# Designing a minibinder for a Cro/CI family regulator

The target was a Cro/CI family transcriptional regulator from Burkholderiales, possibly a single domain of it: MKHPIEKAAEIAGSEKALADWLGVTKAAVWQWKQEGRQPPIEHCPVIEKKTGGVVSRRELRPNDWAQIWPELVPLGQQELPNV

The starting design was a 92-residue minibinder: DSEVEEKKIEKVKKLIELQEKALEYLERLFEKADNLEDLKFYFKIMERRLESLKNIIEKYVKNPKDYAFLKRKIYRHEKLAERYKAKIEAKQ

Predicted starting complex, target first:
Amino acid sequence: MKHPIEKAAEIAGSEKALADWLGVTKAAVWQWKQEGRQPPIEHCPVIEKKTGGVVSRRELRPNDWAQIWPELVPLGQQELPNV
Amino acid sequence: DSEVEEKKIEKVKKLIELQEKALEYLERLFEKADNLEDLKFYFKIMERRLESLKNIIEKYVKNPKDYAFLKRKIYRHEKLAERYKAKIEAKQ
Repeated sequence: MKHPIEKAAEIAGSEKALADWLGVTKAAVWQWKQEGRQPPIEHCPVIEKKTGGVVSRRELRPNDWAQIWPELVPLGQQELPNV
Repeated sequence: DSEVEEKKIEKVKKLIELQEKALEYLERLFEKADNLEDLKFYFKIMERRLESLKNIIEKYVKNPKDYAFLKRKIYRHEKLAERYKAKIEAKQ
């Protein structure tokens, strides 16, 4: 299964291209692929927009997307998050 | 039931505190956007987020003091959303 940052880099053309989209270093993009890491919150909407939705905010931050973007939880499933 | 209410309020407060940090990134995205399509995309995120937070407060917060406190915490979001909506409309 392909890491969502790898998928985003393929769509951008390279990890360098993805870094340029976001105004970060190529090293930062590499770090986000490491175990336990996630791209910073502010970059996730940009990646989603620039990939045309192919790479979503949810898959970029699987551990906390619902707390950050409660609007992505269907209204019938919205519950108070654990902290 | 007082203890149950207090636990709900603490969860709502923590959620809103997280969203205040998120507001800063949306402001930066708005400031950097150089076309109407991107502005509308980021504004829609802010709009849906604000509506979700309002619905959570209405659903879970019964005590008038807590309600007033939490609504004040999202007031900054509301004013910012009004400003950005006006900017988008002016560009159309």

The binder's first two helices lay across a site running from the target's helical I41–K49 stretch, past R57 and the Q67–E71 segment, to a tail containing Q78, L80, P81 and V83. All structures and binding changes described here were computed, and none was checked by experiment. Each candidate was made from the best design so far, called the template, and compared with it.

1. The first candidate combined F41Q and I56W in helix 2. F41 had rested against target K49, while I56 grazed target Q78 and L80. The pair badly underperformed in silico and was dropped. No reliable pose emerged, so lost aromatic packing and crowding by tryptophan both remained possible causes.

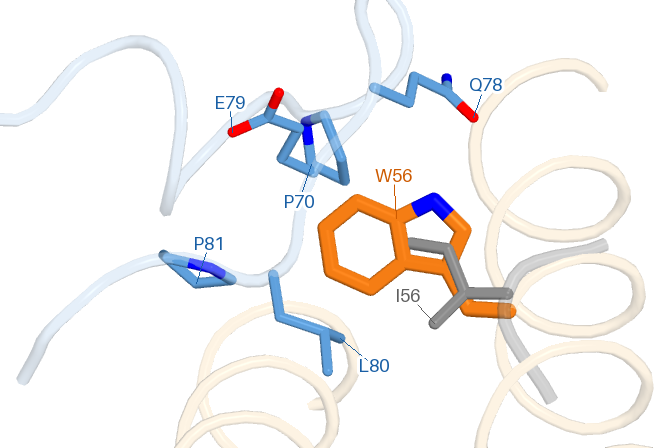
I56W overlaid on the earlier pose near target Q78 and L80, with the old side chain gray, the new one orange and target residues blue. In every panel, a dashed line is a polar contact in that particular model; the discussion ignores those that don't recur across predictions.

2. L53R replaced a helix 2 leucine that only brushed target P70. This candidate was expected to be a much stronger binder and became the template. The arginine made no lasting target contact. Elsewhere, binder V12 gained target P81 and binder F41 gained target E48, while other contacts disappeared. The benefit may have been indirect, as the contacts did not clearly explain it.

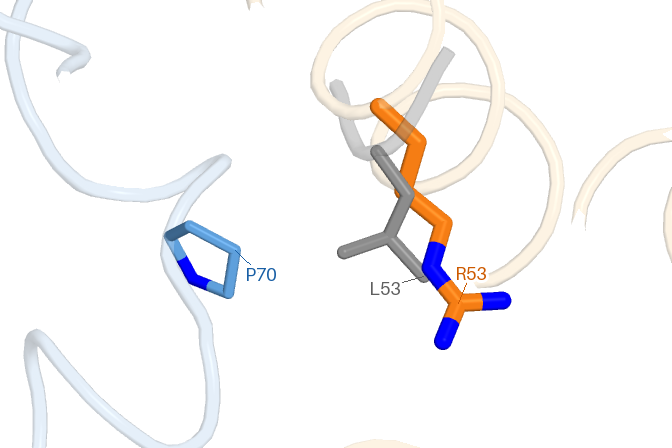
L53R beside target P70.

3. In helix 1, K11I changed a lysine that lay against target V83. It underperformed in silico by a wide margin and was discarded. Isoleucine reached target L80, P81 and V83, but binder V12 and L15 both lost P81. Extra hydrophobic contact at one position may have drawn the tail away from its other partners.

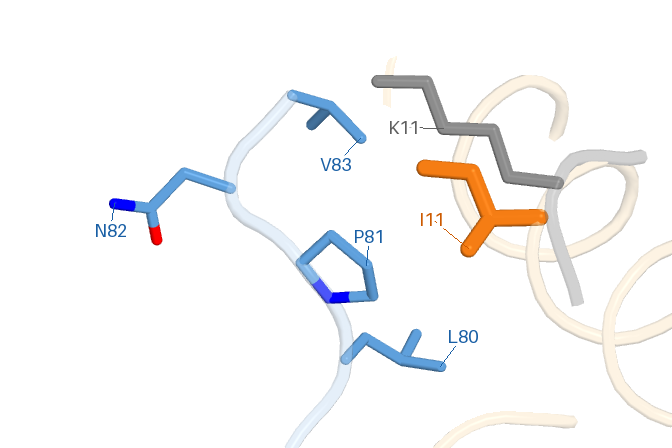
K11I with target L80, P81, N82 and V83.

4. L15E put a negative charge in helix 1, where leucine had touched target Q67 and P81. Predicted binding was about the same, and the template stayed. Glutamate kept both partners, suggesting that its methylene groups could stand in for leucine here.

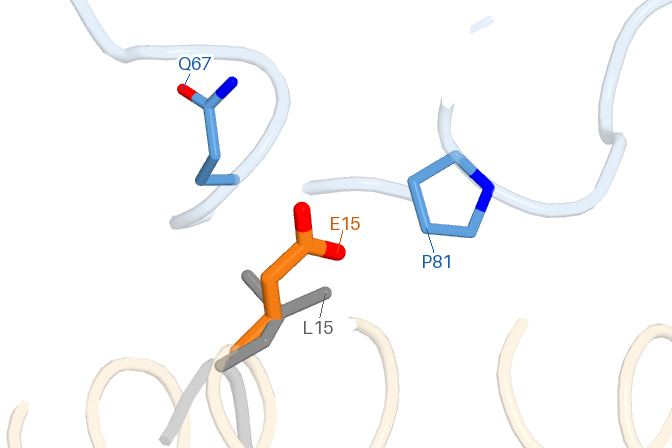
L15E with target Q67 and P81.

5. L29V shortened a helix 1 side chain nestled against target P45 and V46. The result was expected to be a much weaker binder, so leucine remained. Valine held on to V46 but lost P45, and binder V12 and L15 let go of target P81. This hydrophobic patch probably needed leucine's longer reach.

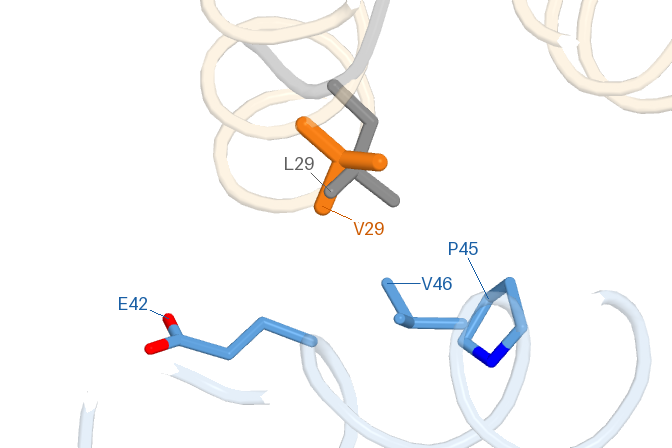
L29V near target E42, P45 and V46.

6. E37A removed a helix 2 glutamate that both leaned on target K49 and formed a salt bridge with it. The candidate underperformed in silico and was set aside. Alanine scarcely reached the lysine and no other contacts changed, making the lost charge pair and its packing the likely cause.

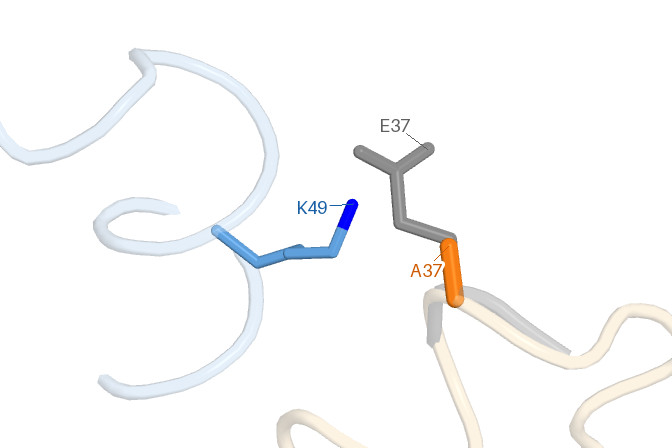
E37A beside target K49.

7. Y67R altered a binder loop, where tyrosine had sat against target L80. A weaker binder was expected, and the mutation was not kept. Arginine found no steady partner on the target, and binder V12 lost target P81. The aromatic ring probably offered the hydrophobic tail a better surface than a flexible, charged chain did.

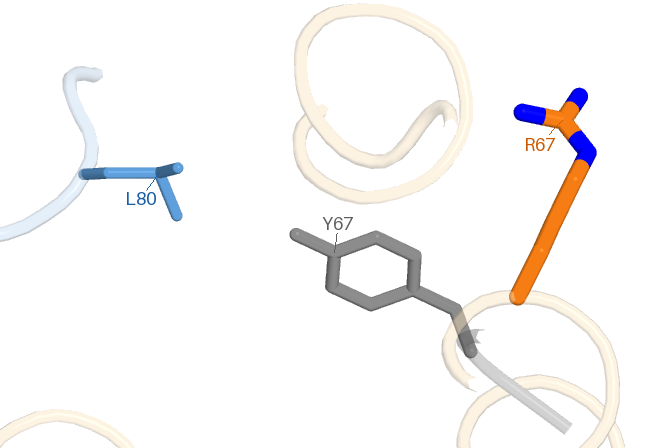
Y67R beside target L80.

8. F41Y and Y42G changed neighbors in helix 2. F41 had contacted target E48 and K49, and Y42 had covered target P45. Together they severely underperformed in silico and were rejected. The complex could not be modelled with confidence. Glycine removes a ring and tends to loosen helices, but the added hydroxyl at position 41 could also have contributed.

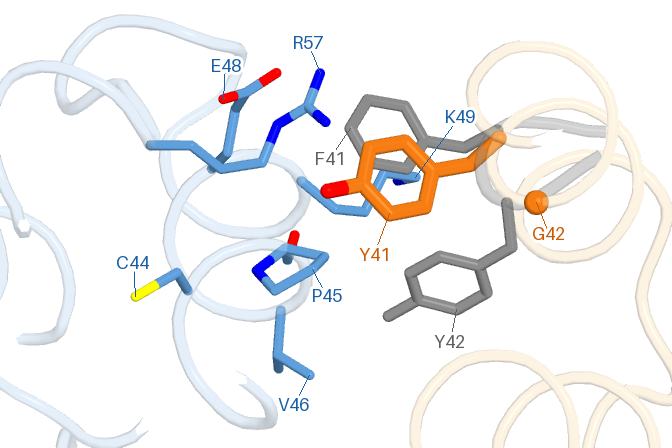
F41Y and Y42G overlaid on the earlier pose near target P45, E48 and K49.

9. E6K in helix 1 came with S52A in helix 2. E6 had no regular target contact, whereas S52 touched target E71 and hydrogen-bonded to target Q78. This candidate outperformed the template in silico and replaced it. K6 stayed off the interface, A52 settled against target P70 and E71, and binder Y60 gained a hydrogen bond to target E79. Alanine's compact shape and preference for helices may have helped, though neither mutation was tested alone.

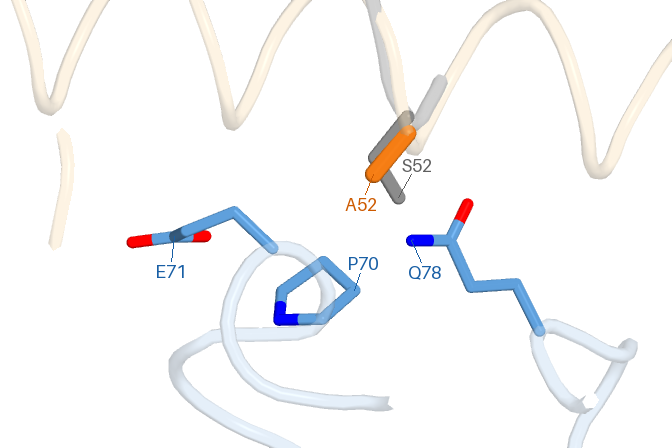
S52A with target P70, E71 and Q78.

10. Y25F removed the hydroxyl from a helix 1 ring lying against target I41 and E42, while D38M replaced a helix 2 aspartate salt-bridged to target K49. The candidate was expected to be a far weaker binder and went no further. With no dependable pose, the cause stayed uncertain, although losing the acid would fit the result for E37A.

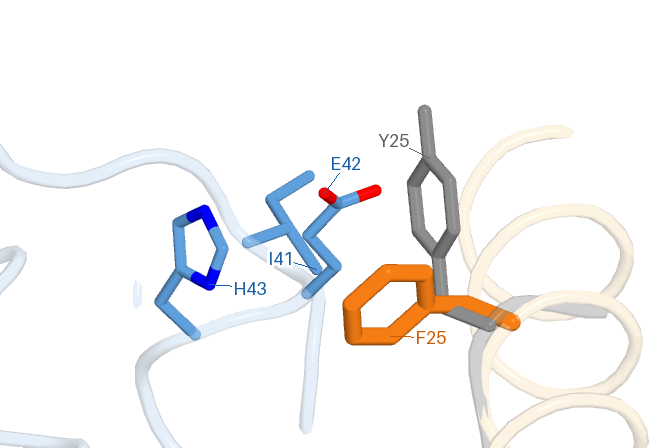
Y25F overlaid on the earlier pose near target I41, E42 and H43.

11. A22S and R28I both fell in helix 1. A22 had skimmed target I41 and I68, and R28 had no persistent target contact in this template. The candidate performed about equally in silico and was not adopted. Serine hydrogen-bonded to target W69, while I28 found no partner. The new bond may only have repaid the cost of taking a hydroxyl out of water.

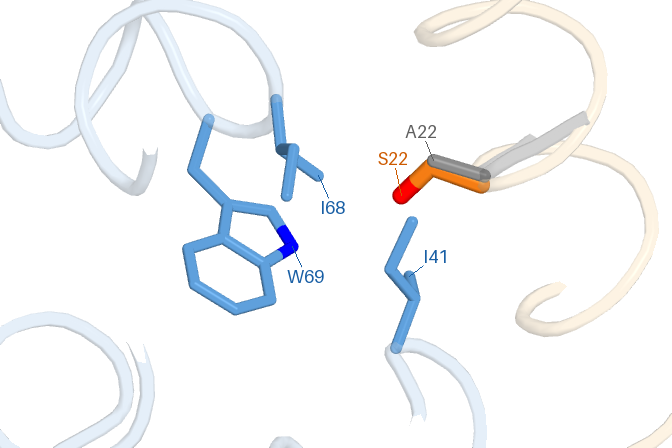
A22S with target I41, I68 and W69.

12. I45Q made a helix 2 position polar where isoleucine had pressed against target R57. In silico it underperformed heavily, and isoleucine stayed. Glutamine hydrogen-bonded to R57, but binder E37 lost its salt bridge to target K49, and binder A52 lost target E71. Nonpolar packing here probably helped seat the helix in a way the hydrogen bond could not.

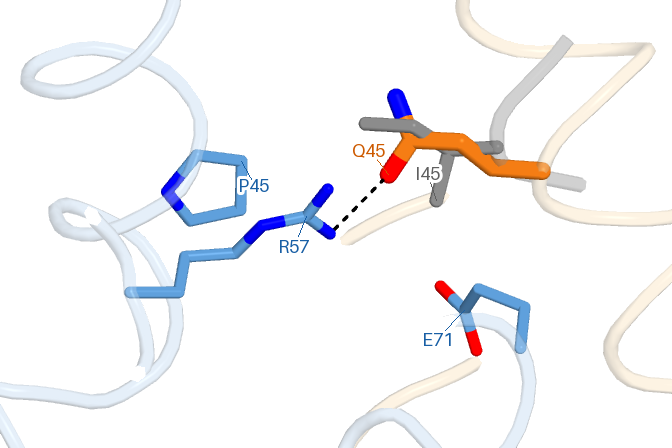
I45Q near target P45, R57 and E71.

13. I45L revisited the residue against target R57, together with K59F, farther along helix 2, where lysine lightly touched target L75, G76 and Q78. The pair was expected to give a weaker binder and was dropped. Leucine still met R57, phenylalanine made no steady contact, and binder R49 shifted from target P70 to the backbone of target I68. Either altered branching or the lost lysine could have been responsible.

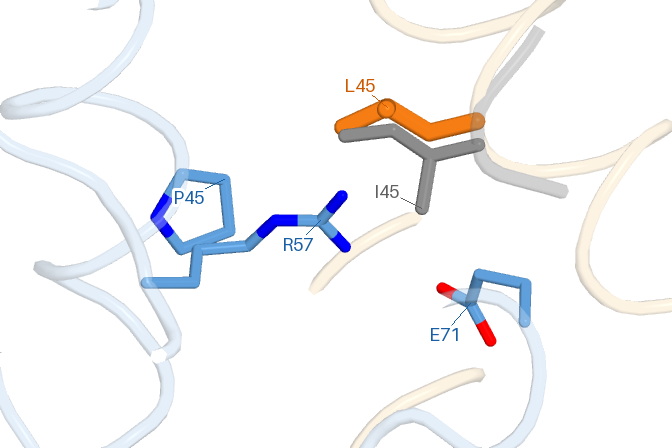
I45L near target P45, R57 and E71.

14. Y42F and I56H were paired in helix 2, where Y42 had met target P45 and I56 had lain along target Q78, E79 and L80. They underperformed in silico, leaving the template unchanged. Phenylalanine retained P45, while histidine touched target P70, Q78 and L80 but not E79. A polar ring may have suited the tail less well, though the missing tyrosine hydroxyl could also have mattered.

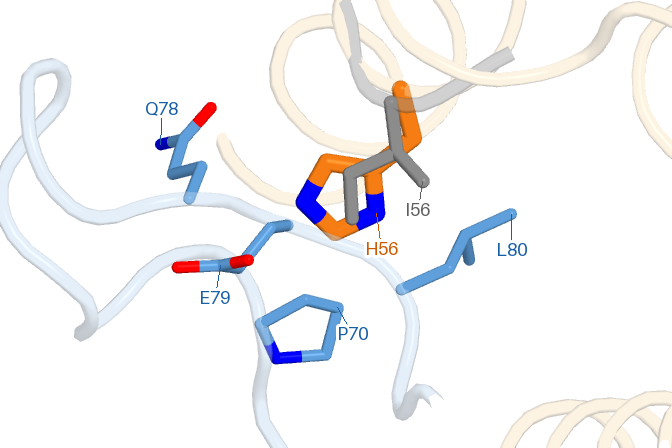
I56H with target P70, Q78, E79 and L80.

15. K14R and L18G changed helix 1, where K14 had no stable target contact and L18 rested on target I68. The candidate was expected to be a stronger binder, and both mutations were carried forward. Arginine lay against target P81 and V83, while glycine made no lasting contact. Binder K11, L15 and K59 gained contacts along the target's tail, although binder Q19 and I56 lost some of theirs. A rearranged hold on the tail may have outweighed the losses, but the two mutations' effects could not be separated.

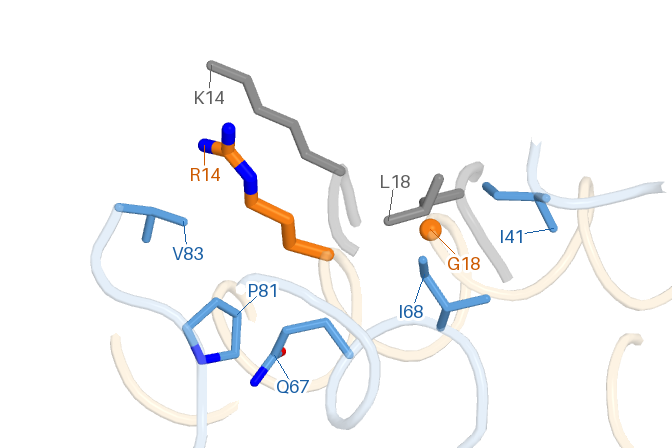
K14R and L18G with target I68, P81 and V83.

16. L15F enlarged a helix 1 residue tucked among target Q67, Q78 and P81, and K59H replaced a helix 2 lysine hydrogen-bonded to the backbone of target G76. This combination fell far short of the template in silico and was discarded. No trustworthy pose was found. Phenylalanine may have crowded the tail, or histidine may have been too short to keep the bond.

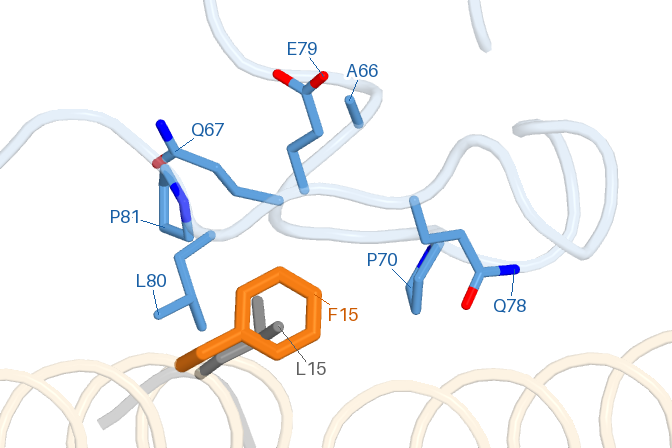
L15F near target Q67, Q78 and P81.

17. A22D added charge in helix 1, where alanine had grazed target I41, I68 and W69, and I45Y replaced the helix 2 isoleucine against target R57. A much weaker binder was expected, and neither mutation was kept. Aspartate only brushed I41. Tyrosine contacted target P45, R57 and W69, hydrogen-bonding to the last, but binder R14 and L15 lost tail contacts. Charge near a hydrophobic patch, extra bulk at position 45, or both may have disturbed the fit.

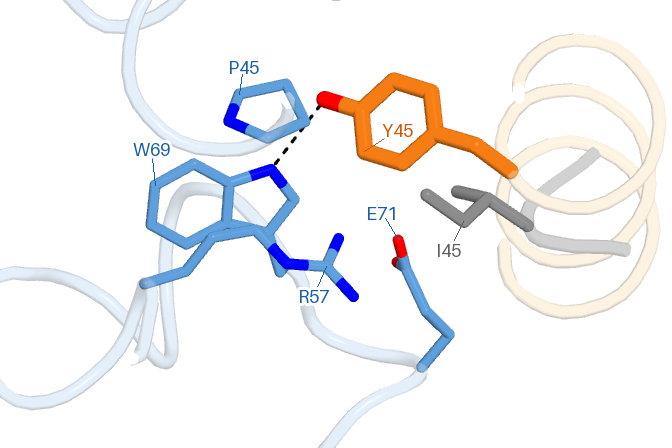
I45Y with target P45, R57, W69 and E71.

Candidate 15 was the best overall. Carrying E6K, K14R, L18G, S52A and L53R, it was expected to be a much stronger binder than the starting design, and its interface was modelled with confidence.

Its sequence was: DSEVEKKKIEKVKRLIEGQEKALEYLERLFEKADNLEDLKFYFKIMERRLEARKNIIEKYVKNPKDYAFLKRKIYRHEKLAERYKAKIEAKQ

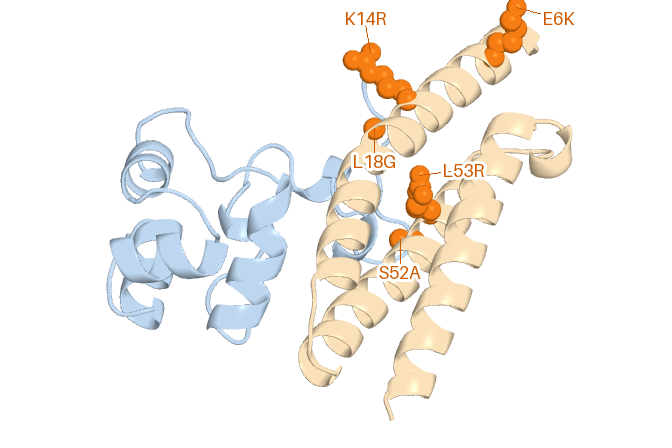
The final complex, with the target pale blue, the binder pale orange and side chains that differ from the start as orange spheres.

Against the target's helices, the predictions favored a leucine at binder position 29 to span target P45 and V46, isoleucine at 45 against target R57, and an acid at 37 to pair with target K49. They also supported keeping binder D38 and the aromatics Y25, F41 and Y42, and placing a small alanine at 52 against target P70 and E71, though that evidence came from paired mutations.

Along the target's tail, the favored binder offered long, charged side chains at K11, R14 and K59, aliphatic ones at V12, L15 and I56, and a ring at Y60. Position 15 also tolerated glutamate. Tyrosine was preferred to arginine at binder position 67, and arginine to leucine at 53, despite making no steady target contact there. The predictions argued against shortening L29, removing the acids facing target K49, or chasing new contacts at binder positions 11 and 45 at the expense of existing ones.